# Interface edits in a minibinder against GDP-6-deoxy-D-mannose reductase

The target was bacterial GDP-6-deoxy-D-mannose reductase.

Target sequence: MATIRKQKDRWQAMLHEKNAGRMKLLFTGANGFVGQHVQAALPCVQLPHGLDLRDRAALTAAVAAIQPDTVLHLAAQSFVPAAFENPRETFDINFYGTLNLLEALQAAEFKGRMLFVGSGDAYGQVEERDLPVREDHPLRPRNPYAVSKVAAEALCYQWSQTAGFEIVIVRPFNHIGPSQSPRFAIADFARQVTEIRLGLRAPVLQVGDIDVTRDFTDVRDVVRAYSLLLEQGRNGGIYNVCSGREYSIRDLLLRLITLAGVDATIEQDPARLRQAEQRRMVASFEALHRDTGWQPAISVEESLQDLLNDWTEQLQ

Starting binder sequence: RYYFYPIEIDDDNDDSEKDLEYLMKRYRYEPVKLFGNNPGYLFYDKYGNPVYYYEPKTERFYQRRY

This is the structural model for those sequences.
Amino acid sequence: MATIRKQKDRWQAMLHEKNAGRMKLLFTGANGFVGQHVQAALPCVQLPHGLDLRDRAALTAAVAAIQPDTVLHLAAQSFVPAAFENPRETFDINFYGTLNLLEALQAAEFKGRMLFVGSGDAYGQVEERDLPVREDHPLRPRNPYAVSKVAAEALCYQWSQTAGFEIVIVRPFNHIGPSQSPRFAIADFARQVTEIRLGLRAPVLQVGDIDVTRDFTDVRDVVRAYSLLLEQGRNGGIYNVCSGREYSIRDLLLRLITLAGVDATIEQDPARLRQAEQRRMVASFEALHRDTGWQPAISVEESLQDLLNDWTEQLQ
Amino acid sequence: RYYFYPIEIDDDNDDSEKDLEYLMKRYRYEPVKLFGNNPGYLFYDKYGNPVYYYEPKTERFYQRRY
């Protein structure tokens, strides 16, 4: 008995030393905005190029070959209009794809931790009296993408209580930072403002509904939160990842104009003028802070300046 | 009669290339210039109706509305 206990303690000490300096992080969703920043900030391994999470055999084989120590699962079908047209396929990818990954990890005798990336869209429409939204707020998803994320979240929680490995769940809110697609309002504004400064565009900014508020977090702070939660999160824990600050889209545009030093007018495009259901959004990161010490480190001004610099490089 | 409107984006996990690839695998599509001289891709459902448009220059997706 004493000899067996000493042997086990020695094996655990050796495993701890190996993991402390050389964690093998498998992540999914490498080609996305967040995934690109994950690759830039963290040593990690991807699934084989073109691997479909719906292919159970291929996924099982890939996980077995990689033998990960931790997992970051970002991959999802997140194109909401397609989710309304074909909700079953969105569910096959987001829910059953997650189940396939969990089964592959179990088959590989994974003993580590997975971070499941959910969405703040899981809350649905949040009443102003309930802002800042906290993790105990009811989930009232309003589209099939959000439904699939709620379902996958519940699946991950159940596995966290019954499997031989751990799972932590995040609900991220809006992101901002360099390399963000101009399909998003703030990145589009940075592009337009930079085009004006470079003389590539008339000094008129085309906008939609900019009198809403959102909670924006720099993507590099988000990746840092994910890294901390992989180490320090509670098994089965659920964490908002957010700045805790409410930003008017109009105010962020005005800051971009000032930072770029341009003189421009703002014109609302009638084709873009659709009143959003959610007028204000802000969330609490108190649970994340309590368990990890995390708080935002990159100011919104720094994020906006980095966006402008990124567009200057792209447009030259 | 129908129009193409920009798709509103609330998603915090953007991947325009992934969304485009998803549409190209799912829908028949053709290159067109729906908005001025900017090239794009027009996507059709299984009944031959146009349903989405993608403009590479702006990375914007558009959905048909009636």

All structures and binding effects described here were computed, and experiments would be needed to confirm them.

## T to M at position 58

Changing T to M at binder position 58 left predicted binding about the same. In this loop, threonine had only grazed target P182, R183 and R191, whereas the longer methionine rested against R191. Binder D11 and Y22 lost their respective hydrogen bonds to target Y145 and E89, which may have offset the gain. The starting sequence remained the baseline.

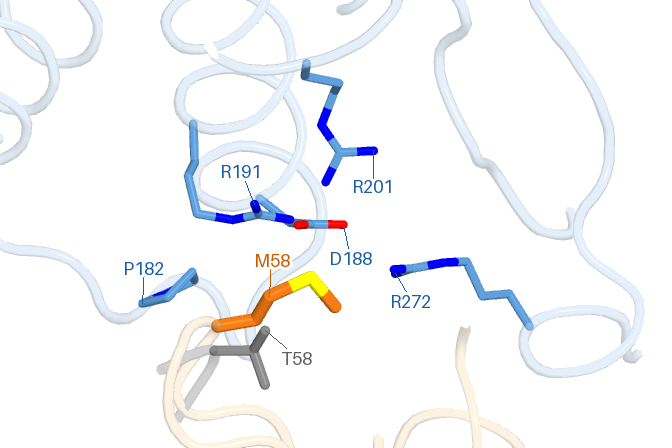
T to M at position 58, with the old side chain gray, the new one orange, and target residues including P182 and R191 blue. Only one of the repeated predictions is pictured each time, with dashes for its possible hydrogen bonds; the text counts only contacts that most of the models share.

## Y to L at position 5

With Y to L at position 5, the design was a comparable predicted binder, and the edit was not kept. Tyrosine on the first strand had brushed target A271, and leucine lay just as loosely beside A271 and L273, suggesting that neither contributed much.

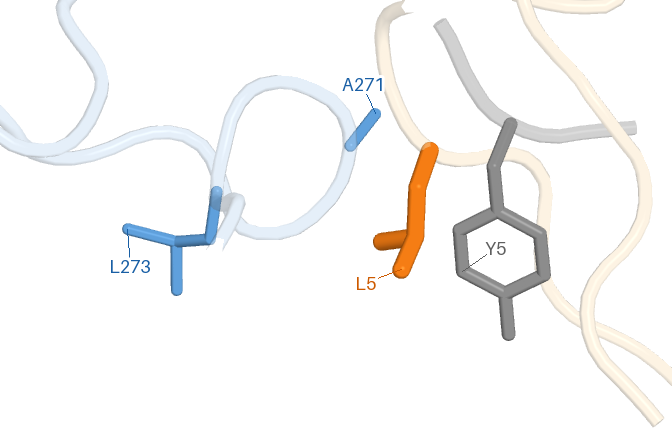
Y to L at position 5, beside target A271 and L273.

## F to V at position 61

The edit of F to V at position 61 made little difference to predicted binding and was set aside. Phenylalanine, on the fifth strand, had lain against target F79 and R183. Valine could not be placed reliably, so the contacts did not explain why losing the ring was tolerated.

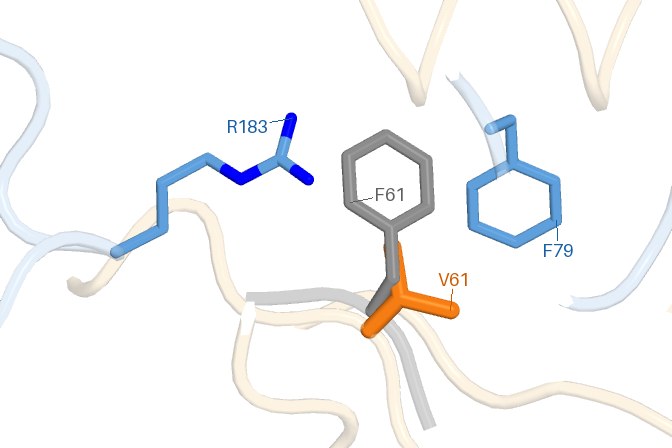
F to V at position 61, with target F79 and R183.

## D to Y at position 11

D to Y at position 11 gave neither a better nor a poorer predicted binder. The loop aspartate had hydrogen-bonded to target S78 and Y145, while tyrosine leaned on target N174, H175 and F184. Binder D10 and N13 picked up hydrogen bonds to the vacated partners, possibly compensating. The baseline kept D11.

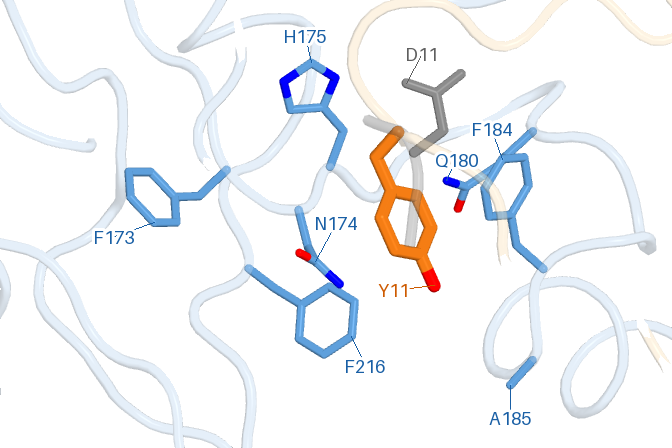
D to Y at position 11, near target N174, H175 and F184.

## D to A at position 14

The design carrying D to A at position 14 was a better predicted binder. This loop aspartate had made a backbone hydrogen bond with target F33, contacted F184 and formed a salt bridge with R183. Alanine only skimmed target S78 and R183, and binder Y22 lost its hold on target E89. These losses did not explain the gain, although removing a charge from a very acidic loop may have eased internal repulsion. This design became the baseline.

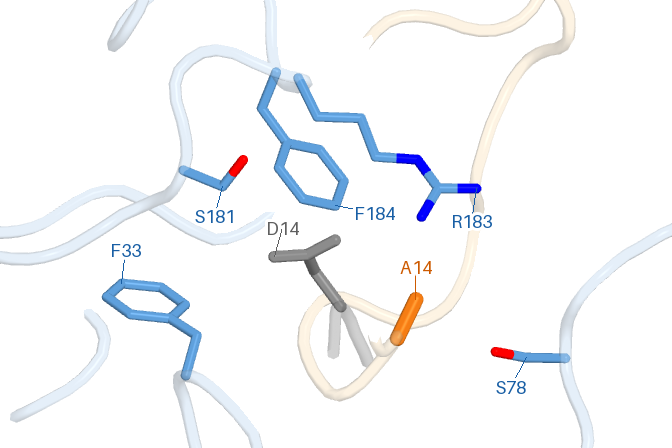
D to A at position 14, with target F33, S78, R183 and F184.

## R to P at position 60

R to P at position 60 produced a much poorer predicted binder and was dropped. Arginine on the fifth strand had contacted target R183 and formed a salt bridge with D188, while the placement of proline was uncertain. Proline lacks an amide hydrogen and restricts the backbone, so it may have disrupted the strand.

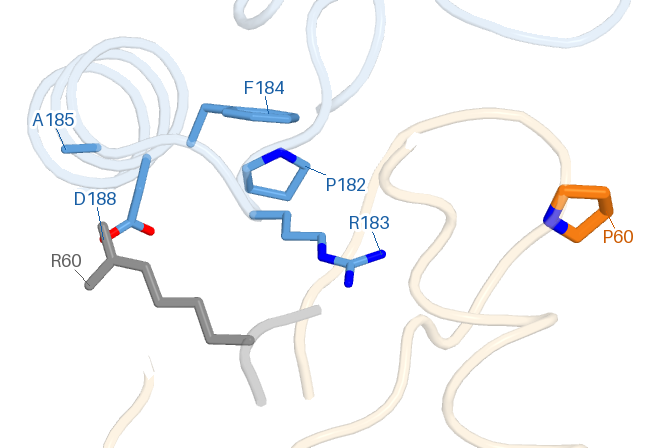
R to P at position 60, overlaid on the earlier design's pose, near target R183 and D188.

## D to P at position 19

A poorer predicted binder resulted from D to P at position 19, leaving the baseline unchanged. From the binder's helix, aspartate had touched target F79 and paired with the charge of R183. Proline had no dependable modelled position, but it could not supply that salt bridge and may also have distorted the helix.

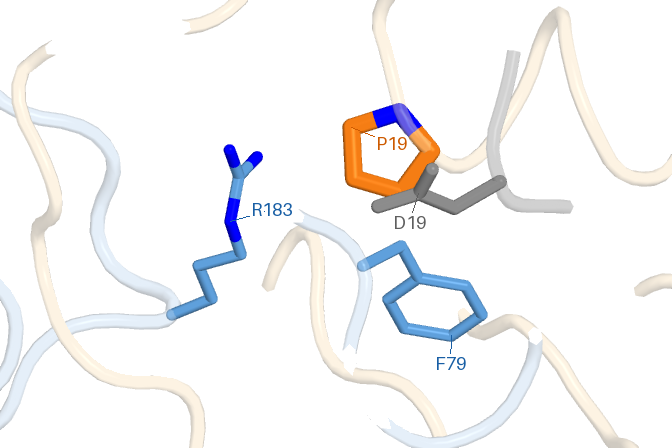
D to P at position 19, beside target F79 and R183.

## R to A at position 60

With R to A at position 60, predicted binding stayed level, and the edit was not adopted. Alanine gave up the salt bridge to target D188 and held no consistent contact, while binder F35 met target A271 and binder E55 paired with target R272. The arginine therefore seemed dispensable, pointing to a backbone effect for proline.

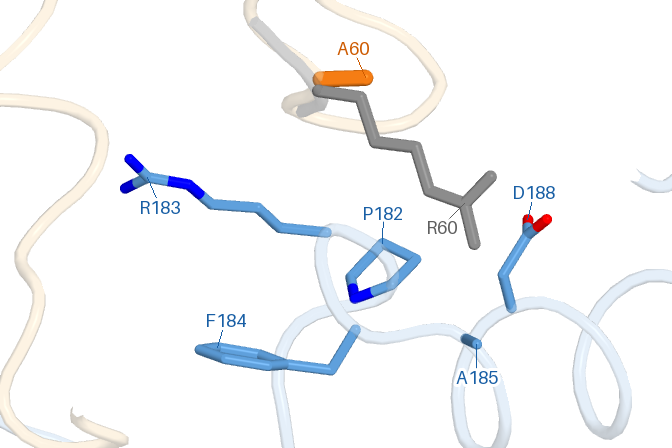
R to A at position 60, near target R183 and D188.

## F to M at position 61

Changing F to M at position 61 made the design a far poorer predicted binder, so F61 stayed. The ring had packed against target F79 and R183, and no trustworthy arrangement emerged for methionine. A flexible chain may have been a poor substitute for a flat ring in this baseline, although valine had been tolerated in the starting sequence.

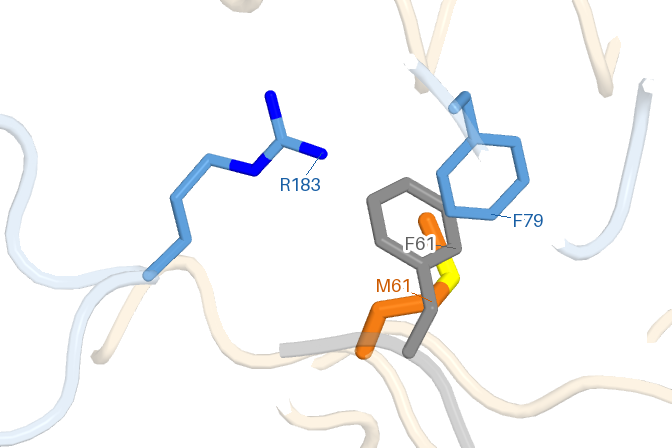
F to M at position 61, with target F79 and R183.

## D to S at position 12

The design with D to S at position 12 was a similar predicted binder and was not carried forward. The loop aspartate had hydrogen-bonded to target H175 and Q180, whereas serine made only glancing contacts. Neighbouring binder D11 took over hydrogen bonding to H175, and binder D10 no longer sat close to the like charge of target D121. The loop appeared able to redistribute its polar contacts.

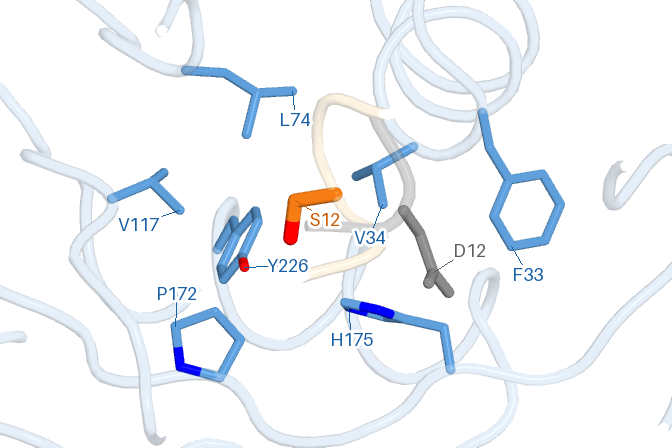
D to S at position 12, among target F33, V34, P172 and H175.

## F to E at position 61

F to E at position 61 yielded a much poorer predicted binder and was discarded. Glutamate could in principle have paired with target R183, but its position was unresolved. Putting a charge where the ring had covered target F79 was a plausible cause of the loss.

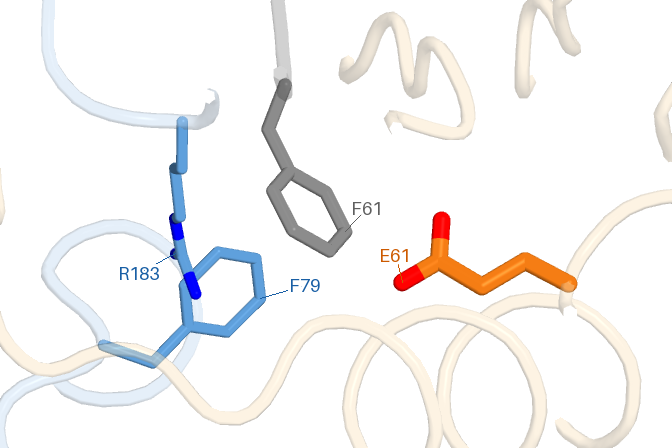
F to E at position 61, overlaid on the earlier design's pose, with target F79 and R183.

## F to L at position 61

After the edit of F to L at position 61, the design was a far poorer predicted binder, and the baseline stood. Leucine could not be located with confidence against target F79 and R183. Hydrophobicity alone seemed insufficient in the A14 baseline, though the earlier tolerance of valine remained unexplained.

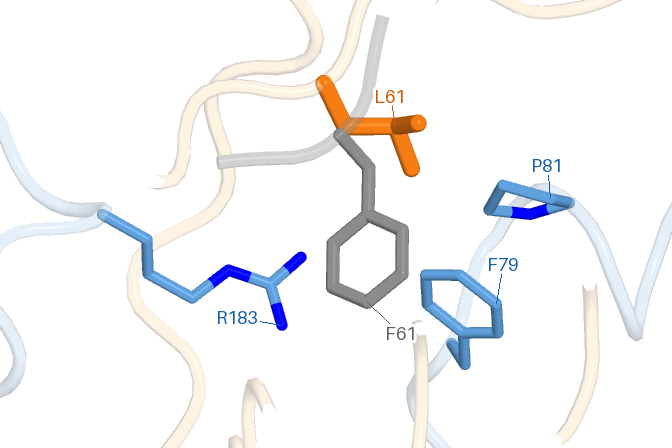
F to L at position 61, near target F79, P81 and R183.

## I to P at position 9

I to P at position 9 gave a much better predicted binder. Proline lay against target R183 and F184, as isoleucine had, while adjacent binder D10 gained contact with target V80 and a hydrogen bond to N143. Because position 9 kept the same partners, the benefit may have come from stiffening the loop in a shape that suited the target. P9 joined A14 in the baseline.

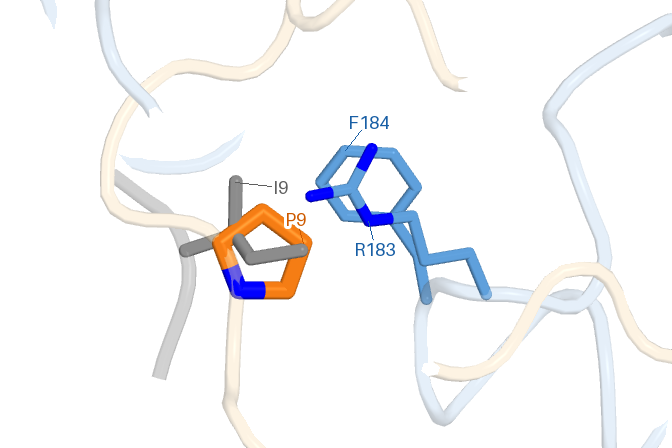
I to P at position 9, beside target R183 and F184.

## R to I at position 60

Predicted binding was essentially unchanged by R to I at position 60, and arginine was retained. Isoleucine settled against target P182, giving up the salt bridge to target D188 but also removing a positive charge near target R191. These effects may have cancelled, and isoleucine generally suits a strand.

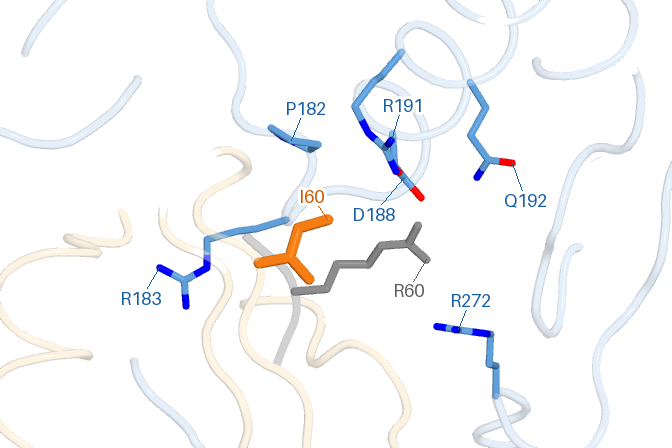
R to I at position 60, with target P182, D188 and R191.

## D to W at position 19

The design bearing D to W at position 19 was a much poorer predicted binder and was not kept. Tryptophan contacted target S78 and F79, but the salt bridge to target R183 disappeared. Binder S16 and F61 also lost their contacts with that arginine, and new hydrogen bonds from binder A14 and R60 evidently did not compensate. Together with the proline result, this suggested that a small acidic side chain here helped organize the interface around R183.

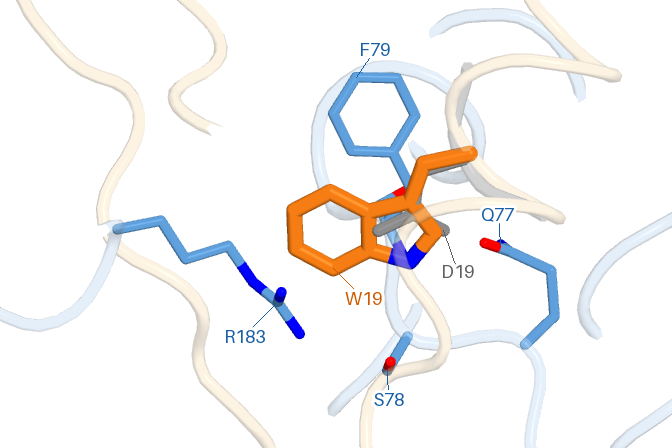
D to W at position 19, near target S78, F79 and R183.

## N to D at position 13

Changing N to D at position 13 led to a poorer predicted binder, so the baseline kept asparagine. This loop residue had hydrogen-bonded to the backbone of target G29, F33, V34 and G35, where a loop entered a helix. Aspartate touched target V34 and L74 but lost those bonds. The two side chains were similar in size, so the likely costs were the missing amide donor and the added charge.

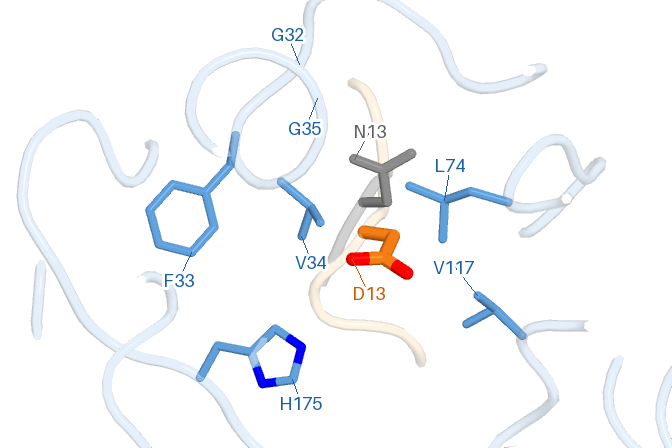
N to D at position 13, among target F33, V34, G35 and L74.

## D to V at position 10

With D to V at position 10, the design was a better predicted binder. The loop aspartate had hydrogen-bonded to target N143 but sat near the negative charge of target D121. Valine preserved contact with target V80 and Y145 and fitted against D121, so relief of repulsion probably outweighed the lost bond. Binder Y5 also reached target L273, and binder R60 hydrogen-bonded to the backbone of target P182. The edit was kept.

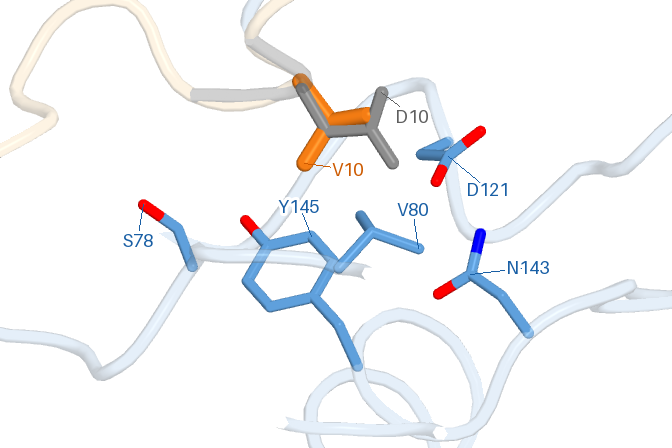
D to V at position 10, with target V80, D121, N143 and Y145.

## The combined edits at positions 9, 10 and 14

The best design of the series combined I to P at position 9, D to V at position 10 and D to A at position 14. It was a much better predicted binder than the start, and its interface was modelled with confidence.

Final binder sequence: RYYFYPIEPVDDNADSEKDLEYLMKRYRYEPVKLFGNNPGYLFYDKYGNPVYYYEPKTERFYQRRY

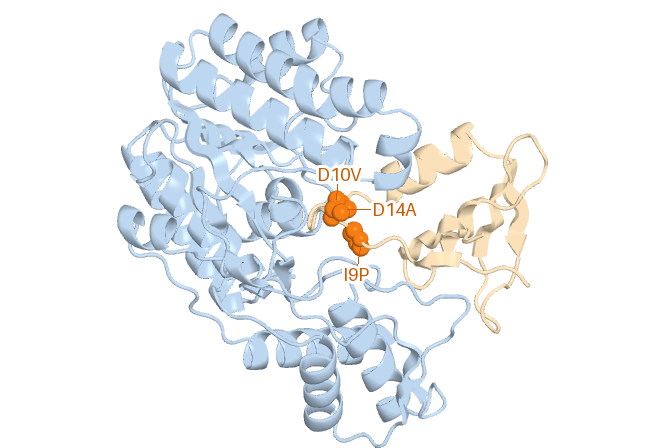
The whole final complex, with the target pale blue, the binder pale orange and the side chains that differed from the start as orange spheres.

The predictions favored an interface built around target F79 and R183. Binder I7, Y22, L23 and F61 supplied nonpolar surface against F79, while binder S16 and the acidic D19 engaged R183. In the binder's loop, they favored proline at 9 against target R183 and F184, a small nonpolar residue at 10 beside target D121, a neutral amide at 13 for the target backbone, and alanine over aspartate at 14. Binder positions 5, 11, 12 and 58 tolerated the replacements tried, and 60 accepted alanine or isoleucine.

The predictions disfavored proline in the helix at 19 or the strand at 60, a bulky aromatic at 19, and negative charge at 10 or 13. Once A14 was present, they also disfavored every tested replacement for the aromatic ring at 61.